User: The target is thiamine diphosphokinase from Trichococcus.

Target sequence: MPSQKVVIVVGGDQTGVAGLLGTYTEGYRFIGADRGALTLAEVLPQFDAAIGDFDSVSAAELERVKEKSARFMVLPAQKDETDTEAALAYAITAYQPEEIILLGALGGRLDHLMSNLWLCYHPRFKDSVAKIVVQDEQNTLRFFQPGNHQLTKDADKKYLSFVSMTPVKKLILCDVAYPLDARDYDHPVALVSNEFKQDKMTFSFEKGLLAVIQSKDKKK

Starting minibinder: SDEEDAEELARIEMKLEEAGGQMSDLMVMKEIYKDDPENMAFIEEMMADVEARMEYLERERAKLLS

Predicted starting complex, target first:
């Protein structure tokens, strides 16, 4: 089968999501969780699935979501997983995607943000974590497993940050303003506000999980 | 076989474990939607797809083990 690419809009802060959706065009599947499904319904003529308990959506809003989604799946209000978790599991099962873009997961309630980022620890997503890109207007976050990696600078993002999600062994950062040579971190660290020196950089590490964030300052 | 076969076997076993988890998730969804024929039909379609992938992977594993 051809490789699938999926955009999931979840129910956090919807600021700027409509604009970001415009950058994802042909070859993408679109899934909305809770209020994120409403954002998809407002921006797209149709999308692939709406999932959630929809407890924050009015009856009129829900009808619009139903009209524009190919699949409409109501989850029980009482469940052991978040709507983001359910949407990720659905996307992986339905599409076997090579790339998962997660929008609407940052900002707003801090507990939702933390829950969304903590999905990288969930055993059910172990083999998919490297396919997930968490994005909003200011940030692009990717997760990396051990190995050798190359990144290309996002044109509008000034800062490059490395956040250890686990203990990390032998972290090497090359072609950046603040290089590192084989550093170990036995406790959580956030190495923030590095910068690309050119359009590409490389890094490597032997053990652990890293979140790597390209970001920019908010305009006034 | 050799080092390449061992790596391929590990990849297949990882994909089988992943498919097993997907089937488990679908079984839960099947119970949730047991009184919803439209969603049930979709869930059963997904289960059939996962089963076909598991059968393919089992055949590939058998080749490497024999």
């Amino acid at each position: 089968m051809p490789s699938q690419k999926v955009v999931i809009v979840v129910g956090g802060d919807q600021t700027g999501v409509a604009g970001l959706l415009g950058t994802y065009t042909e070859g993408y599947r679109f899934i909305g969780a809770d209020r994120g499904a409403l954002t998809l319904a407002e921006v797209l003529p149709q999308f692939d699935a709406a999932i959630g308990d929809f407890d924050s959506v009015s009856a009129a809003e829900l009808e619009r979501v139903k009209e524009k989604s190919a699949r409409f799946m109501v989850l029980p209000a009482q469940k052991d997983e978040t709507d983001t978790e359910a949407a990720l599991a659905y996307a992986i099962t339905a599409y076997q995607p090579e790339e998962i873009i997660l929008l609407g997961a940052l900002g707003g309630r801090l507990d939702h943000l933390m829950s969304n980022l903590w999905l990288c620890y969930h055993p059910r997503f172990k083999d998919s974590v490297a396919k997930i890109v968490v994005q909003d207007e200011q940030n692009t976050l990717r997760f990396f497993q051990p190995g050798n990696h190359q990144l290309t600078k996002d044109a509008d993002k000034k800062y490059l940050s490395f956040v250890s999600m686990t203990p990390v062994k032998k972290l090497i950062l090359c072609d950046v303003a603040y290089p590192l040579d084989a550093r170990d971190y036995d406790h959580p660290v956030a190495l923030v506000s590095n910068e690309f020196k050119q359009d590409k950089m490389t890094f490597s590490f032997e053990k652990g999980l890293l979140a790597v964030i390209q970001s920019k300052d908010k305009k006034k | 076989s050799d080092e390449e076969d061992a790596e391929e076997l590990a990849r297949i076993e990882m994909k089988l474990e992943e498919a097993g988890g997907q089937m488990s998730d679908l079984m839960v969804m099947k119970e949730i939607y047991k009184d919803d024929p439209e969603n049930m039909a979709f869930i059963e379609e997904m289960m059939a797809d996962v089963e076909a992938r598991m059968e393919y992977l089992e055949r590939e594993r058998a080749k490497l083990l024999s």

All structures and binding outcomes here are predictions from modelled complexes, not measurements.

The first mutant has M to K at position 14, G to Q at position 21 and Y to M at position 33, all in the binder's first helix. Is binding lower or higher?

Reply: The starting design has no reliable placement on the target, so what these residues touch is unknown. Predicted binding is essentially the same. The mutant cannot be placed reliably either, and the start remains the best design so far.

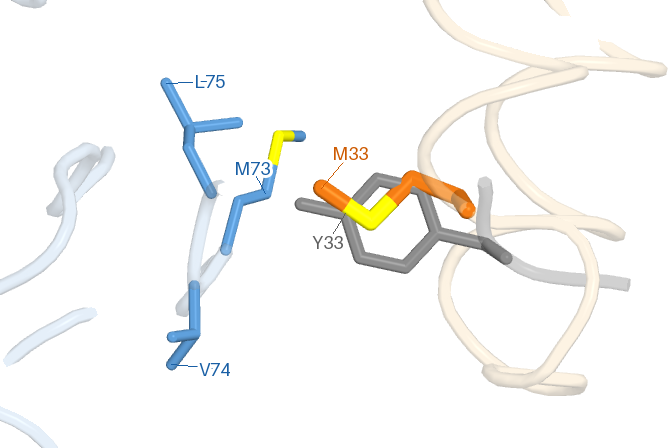
Y to M at position 33, with the old side chain in gray, the new one in orange and target M73, V74 and L75 in blue. Only one of the repeated predictions is pictured each time, with dashes for its possible hydrogen bonds; the text counts only contacts that most of the models share.

User: Do Q to S at position 22 and Y to L at position 33 in the first helix, with N to L at position 39 and F to D at position 42 in the second, make the starting binder stickier?

Reply: No, it is predicted to be less sticky. With no dependable contacts before or after, the cause is unclear.

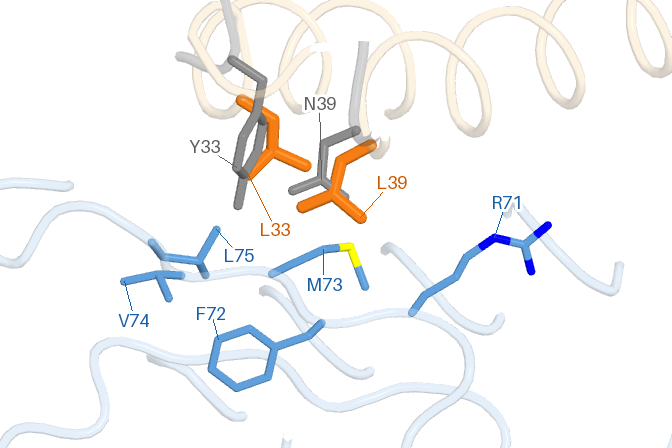
Y to L at position 33 and N to L at position 39, with target R71 through L75.

User: Rate I to Y at position 32 in the first helix, plus N to Q at position 39 and F to H at position 42 in the second, as positive, negative or null for affinity.

Reply: Null, most likely, as the prediction is about level with the start. The binder still has no settled position, and these substitutions are dropped.

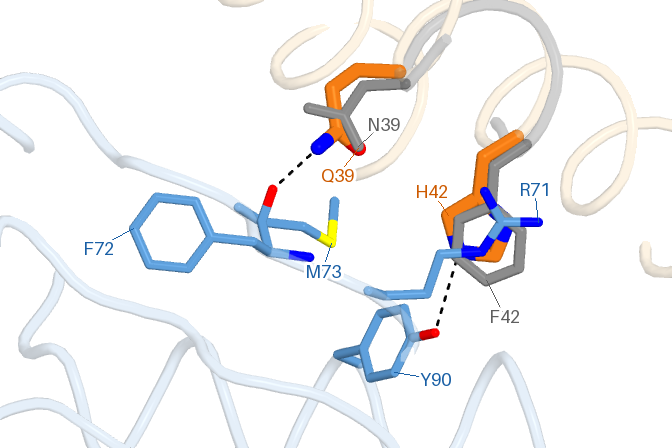
F to H at position 42 and N to Q at position 39, with target R71, F72, M73 and Y90.

User: Would Y to M at position 33 be worth keeping on its own?

Reply: Not especially; computed binding barely changes. Trading an aromatic ring for a flexible, oily chain appears insufficient to anchor the starting design.

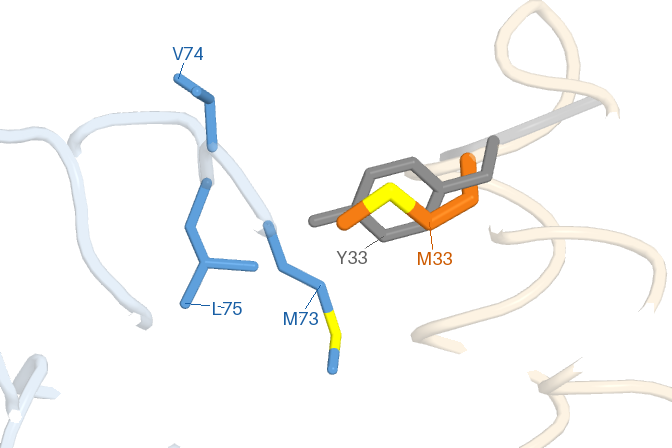
Y to M at position 33, with target M73, V74 and L75.

User: Is binding lower or higher after L to P at position 26 in the first helix, with F to M at position 42 and V to A at position 50 in the second?

Reply: Lower than the start, in the prediction. Proline tends to break helices and may contribute, but its effect is not isolated and the placement is uncertain.

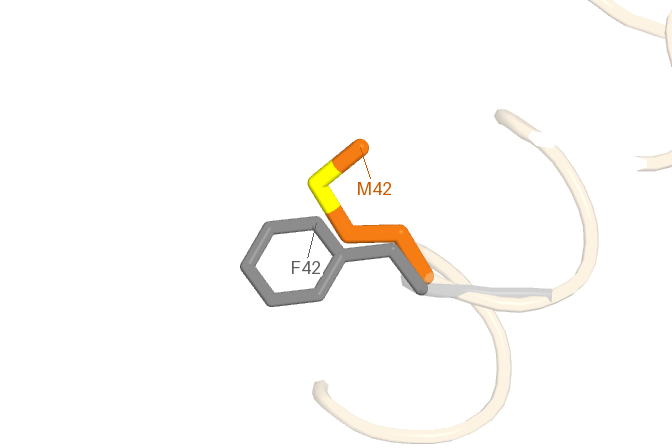
F to M at position 42, with the old binder laid onto the new pose and no target residue near enough to draw.

User: Does M to V at position 29, in the first helix, make the binder stickier?

Reply: No, it is modelled as less sticky than the start. No trustworthy contacts explain this, though valine branches close to the backbone and generally suits a helix less well than methionine.

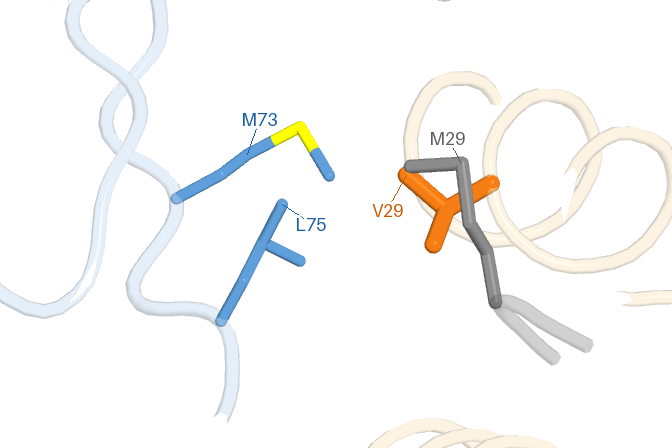
M to V at position 29, with target M73 and L75.

User: How do D to M at position 25 and I to Q at position 32 in the first helix, with F to E at position 42 and R to K at position 53 in the second, rate for affinity?

Reply: Negative, most likely, as computed against the start. Charge and oiliness change on both helices, and the complex is too uncertain to show which matters.

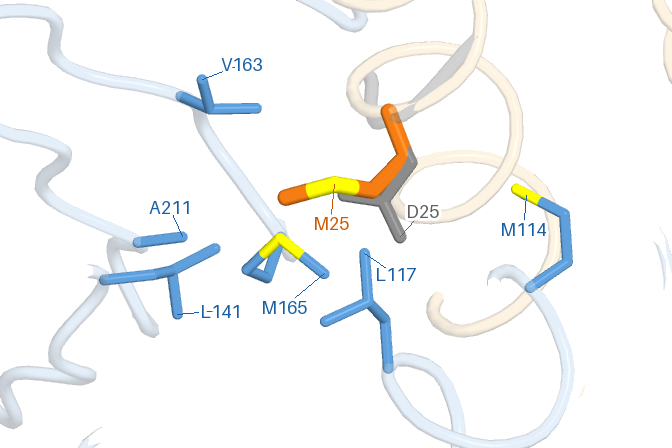
D to M at position 25, with the old binder laid onto the new pose, and target M114, L117, L141, V163, M165 and A211.

User: If F to M at position 42 were adopted alone, would it be worth keeping?

Reply: No, predicted binding declines from the start. The ring may be useful, since the mutant with histidine here holds level, but that mutant has other substitutions and neither gives reliable contacts.

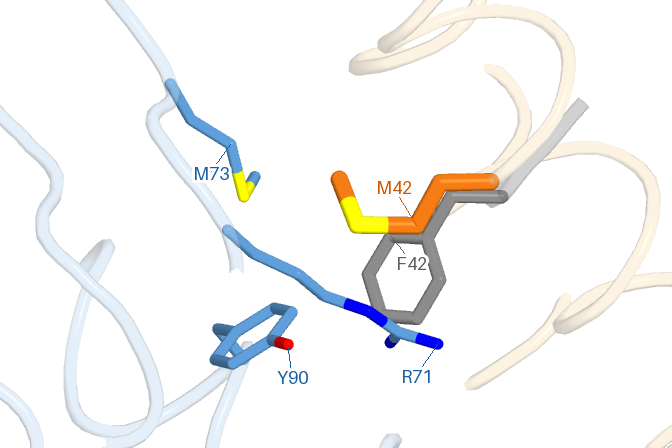
F to M at position 42, with target R71, M73 and Y90.

User: Is binding lower or higher after Q to M at position 22 in the first helix, with V to I at position 50 and R to E at position 53 in the second?

Reply: It is expected to be lower than the start. The charge at position 53 reverses, but without a credible complex no single substitution can be blamed.

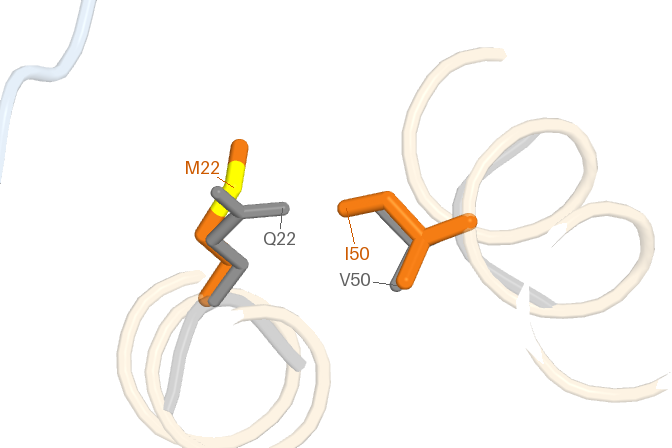
Q to M at position 22 and V to I at position 50, with the old binder laid onto the new pose and no target residue near enough to draw.

User: Does R to H at position 53 alone make the binder stickier?

Reply: No, the prediction is less sticky than the start. The contacts remain unknown, though arginine's reach or positive charge may be missed.

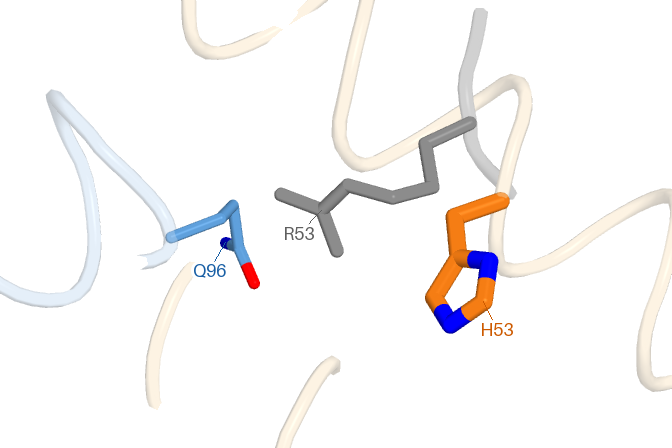
R to H at position 53, with target Q96.

User: Rate this mutant for affinity: Q to D at position 22, D to P at position 25 and M to I at position 29 in the first helix, and E to A at position 45 in the second.

Reply: Most likely negative, as predicted against the start. Proline and a branched residue could strain the first helix, but there is no firm placement to check that against.

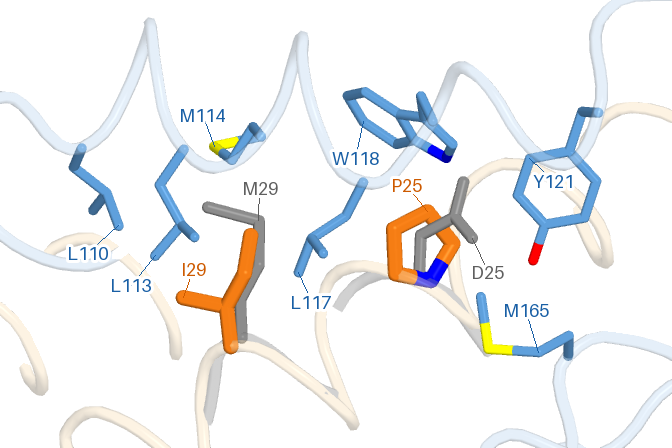
M to I at position 29 and D to P at position 25, with the old binder laid onto the new pose, and target residues including L110, M114, W118 and Y121.

User: Would E to H at position 18 and I to F at position 32 in the first helix, with R to L at position 53 in the second, be worth keeping?

Reply: No, modelled binding declines, and the uncertain complex offers no explanation. The start is still the best design so far.

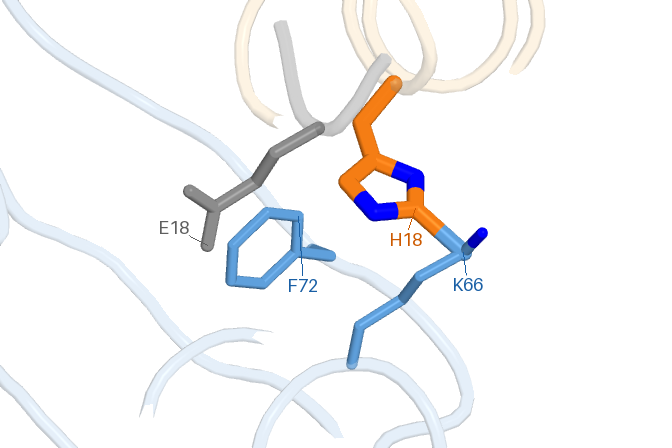
E to H at position 18, with the old binder laid onto the new pose, and target K66 and F72.

User: Is binding lower or higher after E to R at position 17, G to Q at position 21, V to R at position 28 and Y to M at position 33, all in the first helix?

Reply: Predicted binding is far higher, and the binder now has a well-defined position. Its R17 forms a salt bridge with target D127, Q21 rests against target R124, and M33 lies on M73 in a target strand. Binder R28 forms salt bridges with D80 and E81 in a target loop and presses against E81, although it also sits near the target's positive R124.

The substitutions at positions 21 and 33 appear earlier without a gain, which suggests that pairing the arginines with acidic target residues matters, perhaps with help from the other two. Neither arginine is tested alone. All four carry forward in the best design so far.

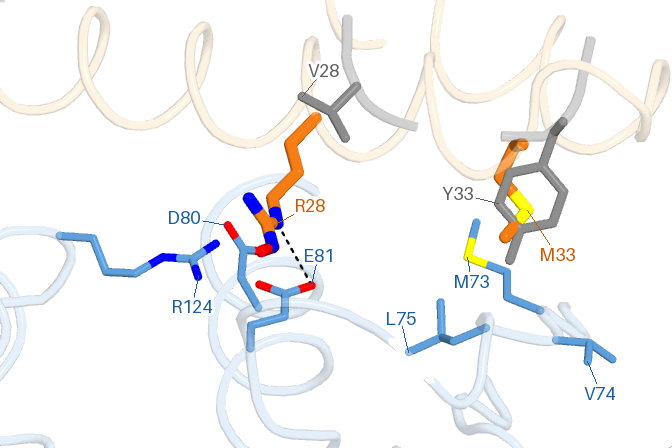
Y to M at position 33 and V to R at position 28, with target M73, V74, L75, D80, E81 and R124.

User: In that design, does N to Q at position 39, in the second helix, make the binder stickier?

Reply: Binder N39 hydrogen bonds to target R71 and the backbone of F72, and leans on M73. The mutant is predicted to be far less sticky. Q39 still meets target M73, but the hydrogen bonds are gone. Glutamine carries the same amide one carbon farther out, probably too far to line up with this strand.

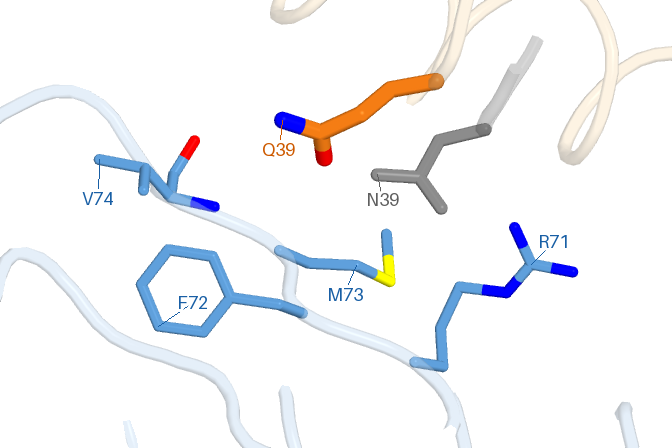
N to Q at position 39, with target R71, F72, M73 and V74.

User: Rate N to D at position 39, replacing that same hydrogen-bonding asparagine, for affinity.

Reply: Strongly negative in the prediction, and the binder's placement becomes uncertain again. Aspartate matches asparagine's length, but its side chain is charged and cannot donate a hydrogen bond. Taken with glutamine, this suggests the site needs both the short reach and the neutral amide. N39 stays.

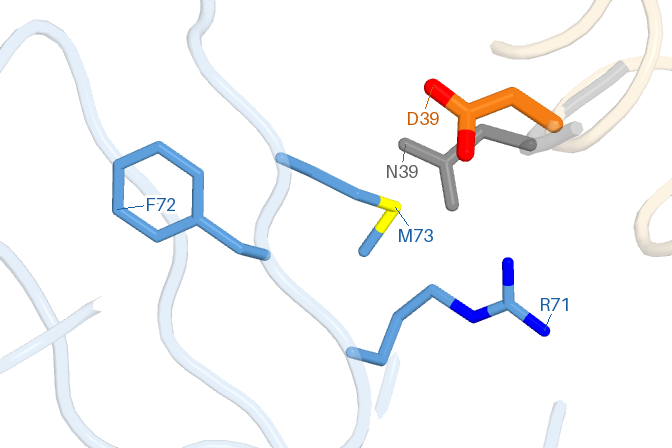
N to D at position 39, with target R71, F72 and M73.

User: Would Q to F at position 22, D to E at position 25 and R to Q at position 28 in the first helix, with I to V at position 43 in the second, be worth keeping?

Reply: In the best design so far, Q22 touches target T93, D25 lies against target A89 and forms a salt bridge with R124, R28 pairs with target D80 and E81, and I43 meets target M73. Computed binding declines sharply with these substitutions, so they are dropped. The mutant has no dependable placement. Losing the charge of binder R28 is a plausible cause, but any of the four could contribute.

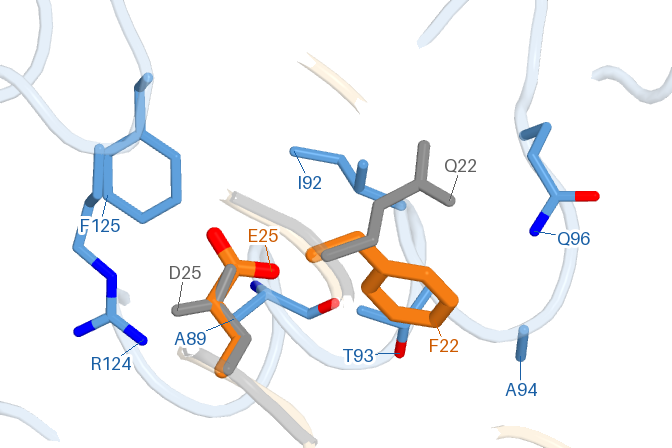
Q to F at position 22 and D to E at position 25, with the mutant laid onto the earlier design's pose, and target residues including A89, I92, T93 and R124.

User: Is binding lower or higher after I to Y at position 32, in the first helix?

Reply: Binder I32 only grazes target L75, P76 and E81. With tyrosine, predicted binding is far higher, making this the best design so far. Y32 nestles against target L75, P76, K79 and E81 and hydrogen bonds to E81. Elsewhere, binder M29 shifts from target Y90 to L75, and binder M46 gains contact with target Y90 and T93.

The larger ring probably fills space where the target strand runs into the loop, and its hydroxyl suits that polar edge. The same substitution is part of an earlier mutant that gains nothing, so it may need an already anchored binder, or its companions there, including N to Q at position 39, may mask it.

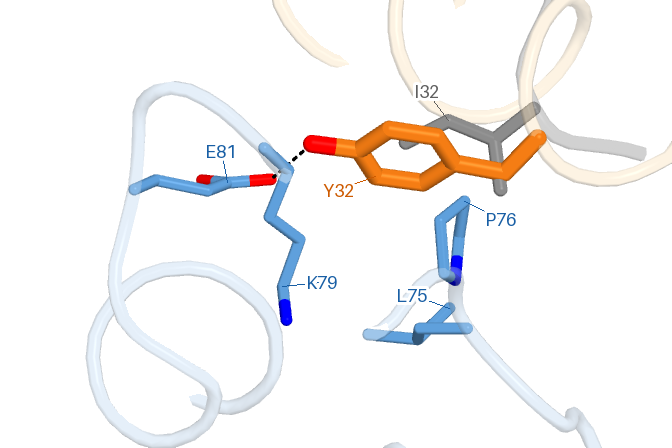
I to Y at position 32, with target L75, P76, K79 and E81.

User: Do M to K at position 14, S to K at position 24 and L to A at position 26, all in the first helix, make this binder stickier?

Reply: Binder M14 just brushes target D127, S24 has no consistent partner on the target, and L26 rests on target T93. The mutant is predicted to be stickier, and all three substitutions are kept. K14 still only brushes target D127, K24 has no lasting target contact, and A26 touches target T93 lightly, while binder Q22 gains contact with target I92.

The small alanine may let the helix settle differently, and the lysines may offset the binder's negative charge near acidic target residues. The contacts do not clearly explain the gain, and no substitution is isolated.

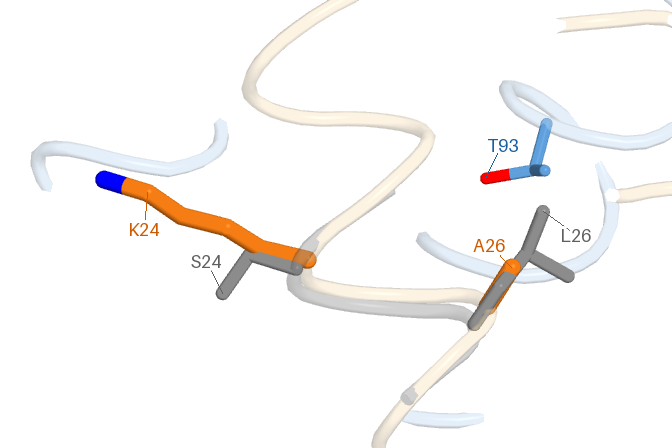
L to A at position 26 and S to K at position 24, with target T93.

User: Which design is best overall?

Reply: That last mutant, which has a confidently modelled interface and is predicted to bind far better than the start. It differs from the start in carrying K14, R17, Q21, K24, A26, R28, Y32 and M33.

Its sequence is: SDEEDAEELARIEKKLREAGQQMKDAMRMKEYMKDDPENMAFIEEMMADVEARMEYLERERAKLLS

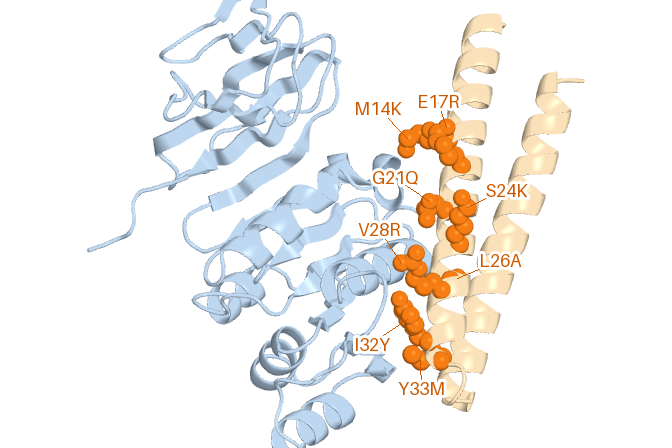
The whole final complex, with the target pale blue, the binder pale orange and the side chains that differ from the start as orange spheres.

User: What does this target want from a binder?

Reply: The predictions favor a first helix with charges matched to the target: arginine at position 17 for target D127, aspartate at 25 for target R124, and arginine at 28 for the acidic loop around target E81. The clearest evidence from single substitutions supports tyrosine at 32, against target L75 and the adjoining loop, and asparagine at 39, hydrogen bonding to the target strand at R71 and F72.

Around these, the best model places oily binder side chains on the target's strand and helix: M29 on L75, M33 on M73, F42 on R71 and Y90, and M46 on Y90, T93 and A94. Binder Q21, Q22 and R53 add packing against target R124, I92 with T93, and Q96, respectively.

The predictions disfavor lengthening or charging the asparagine at 39 and, in the starting design, valine at 29, methionine at 42 and histidine at 53. Prolines in the first helix also look unfavorable, though they appear only alongside other substitutions.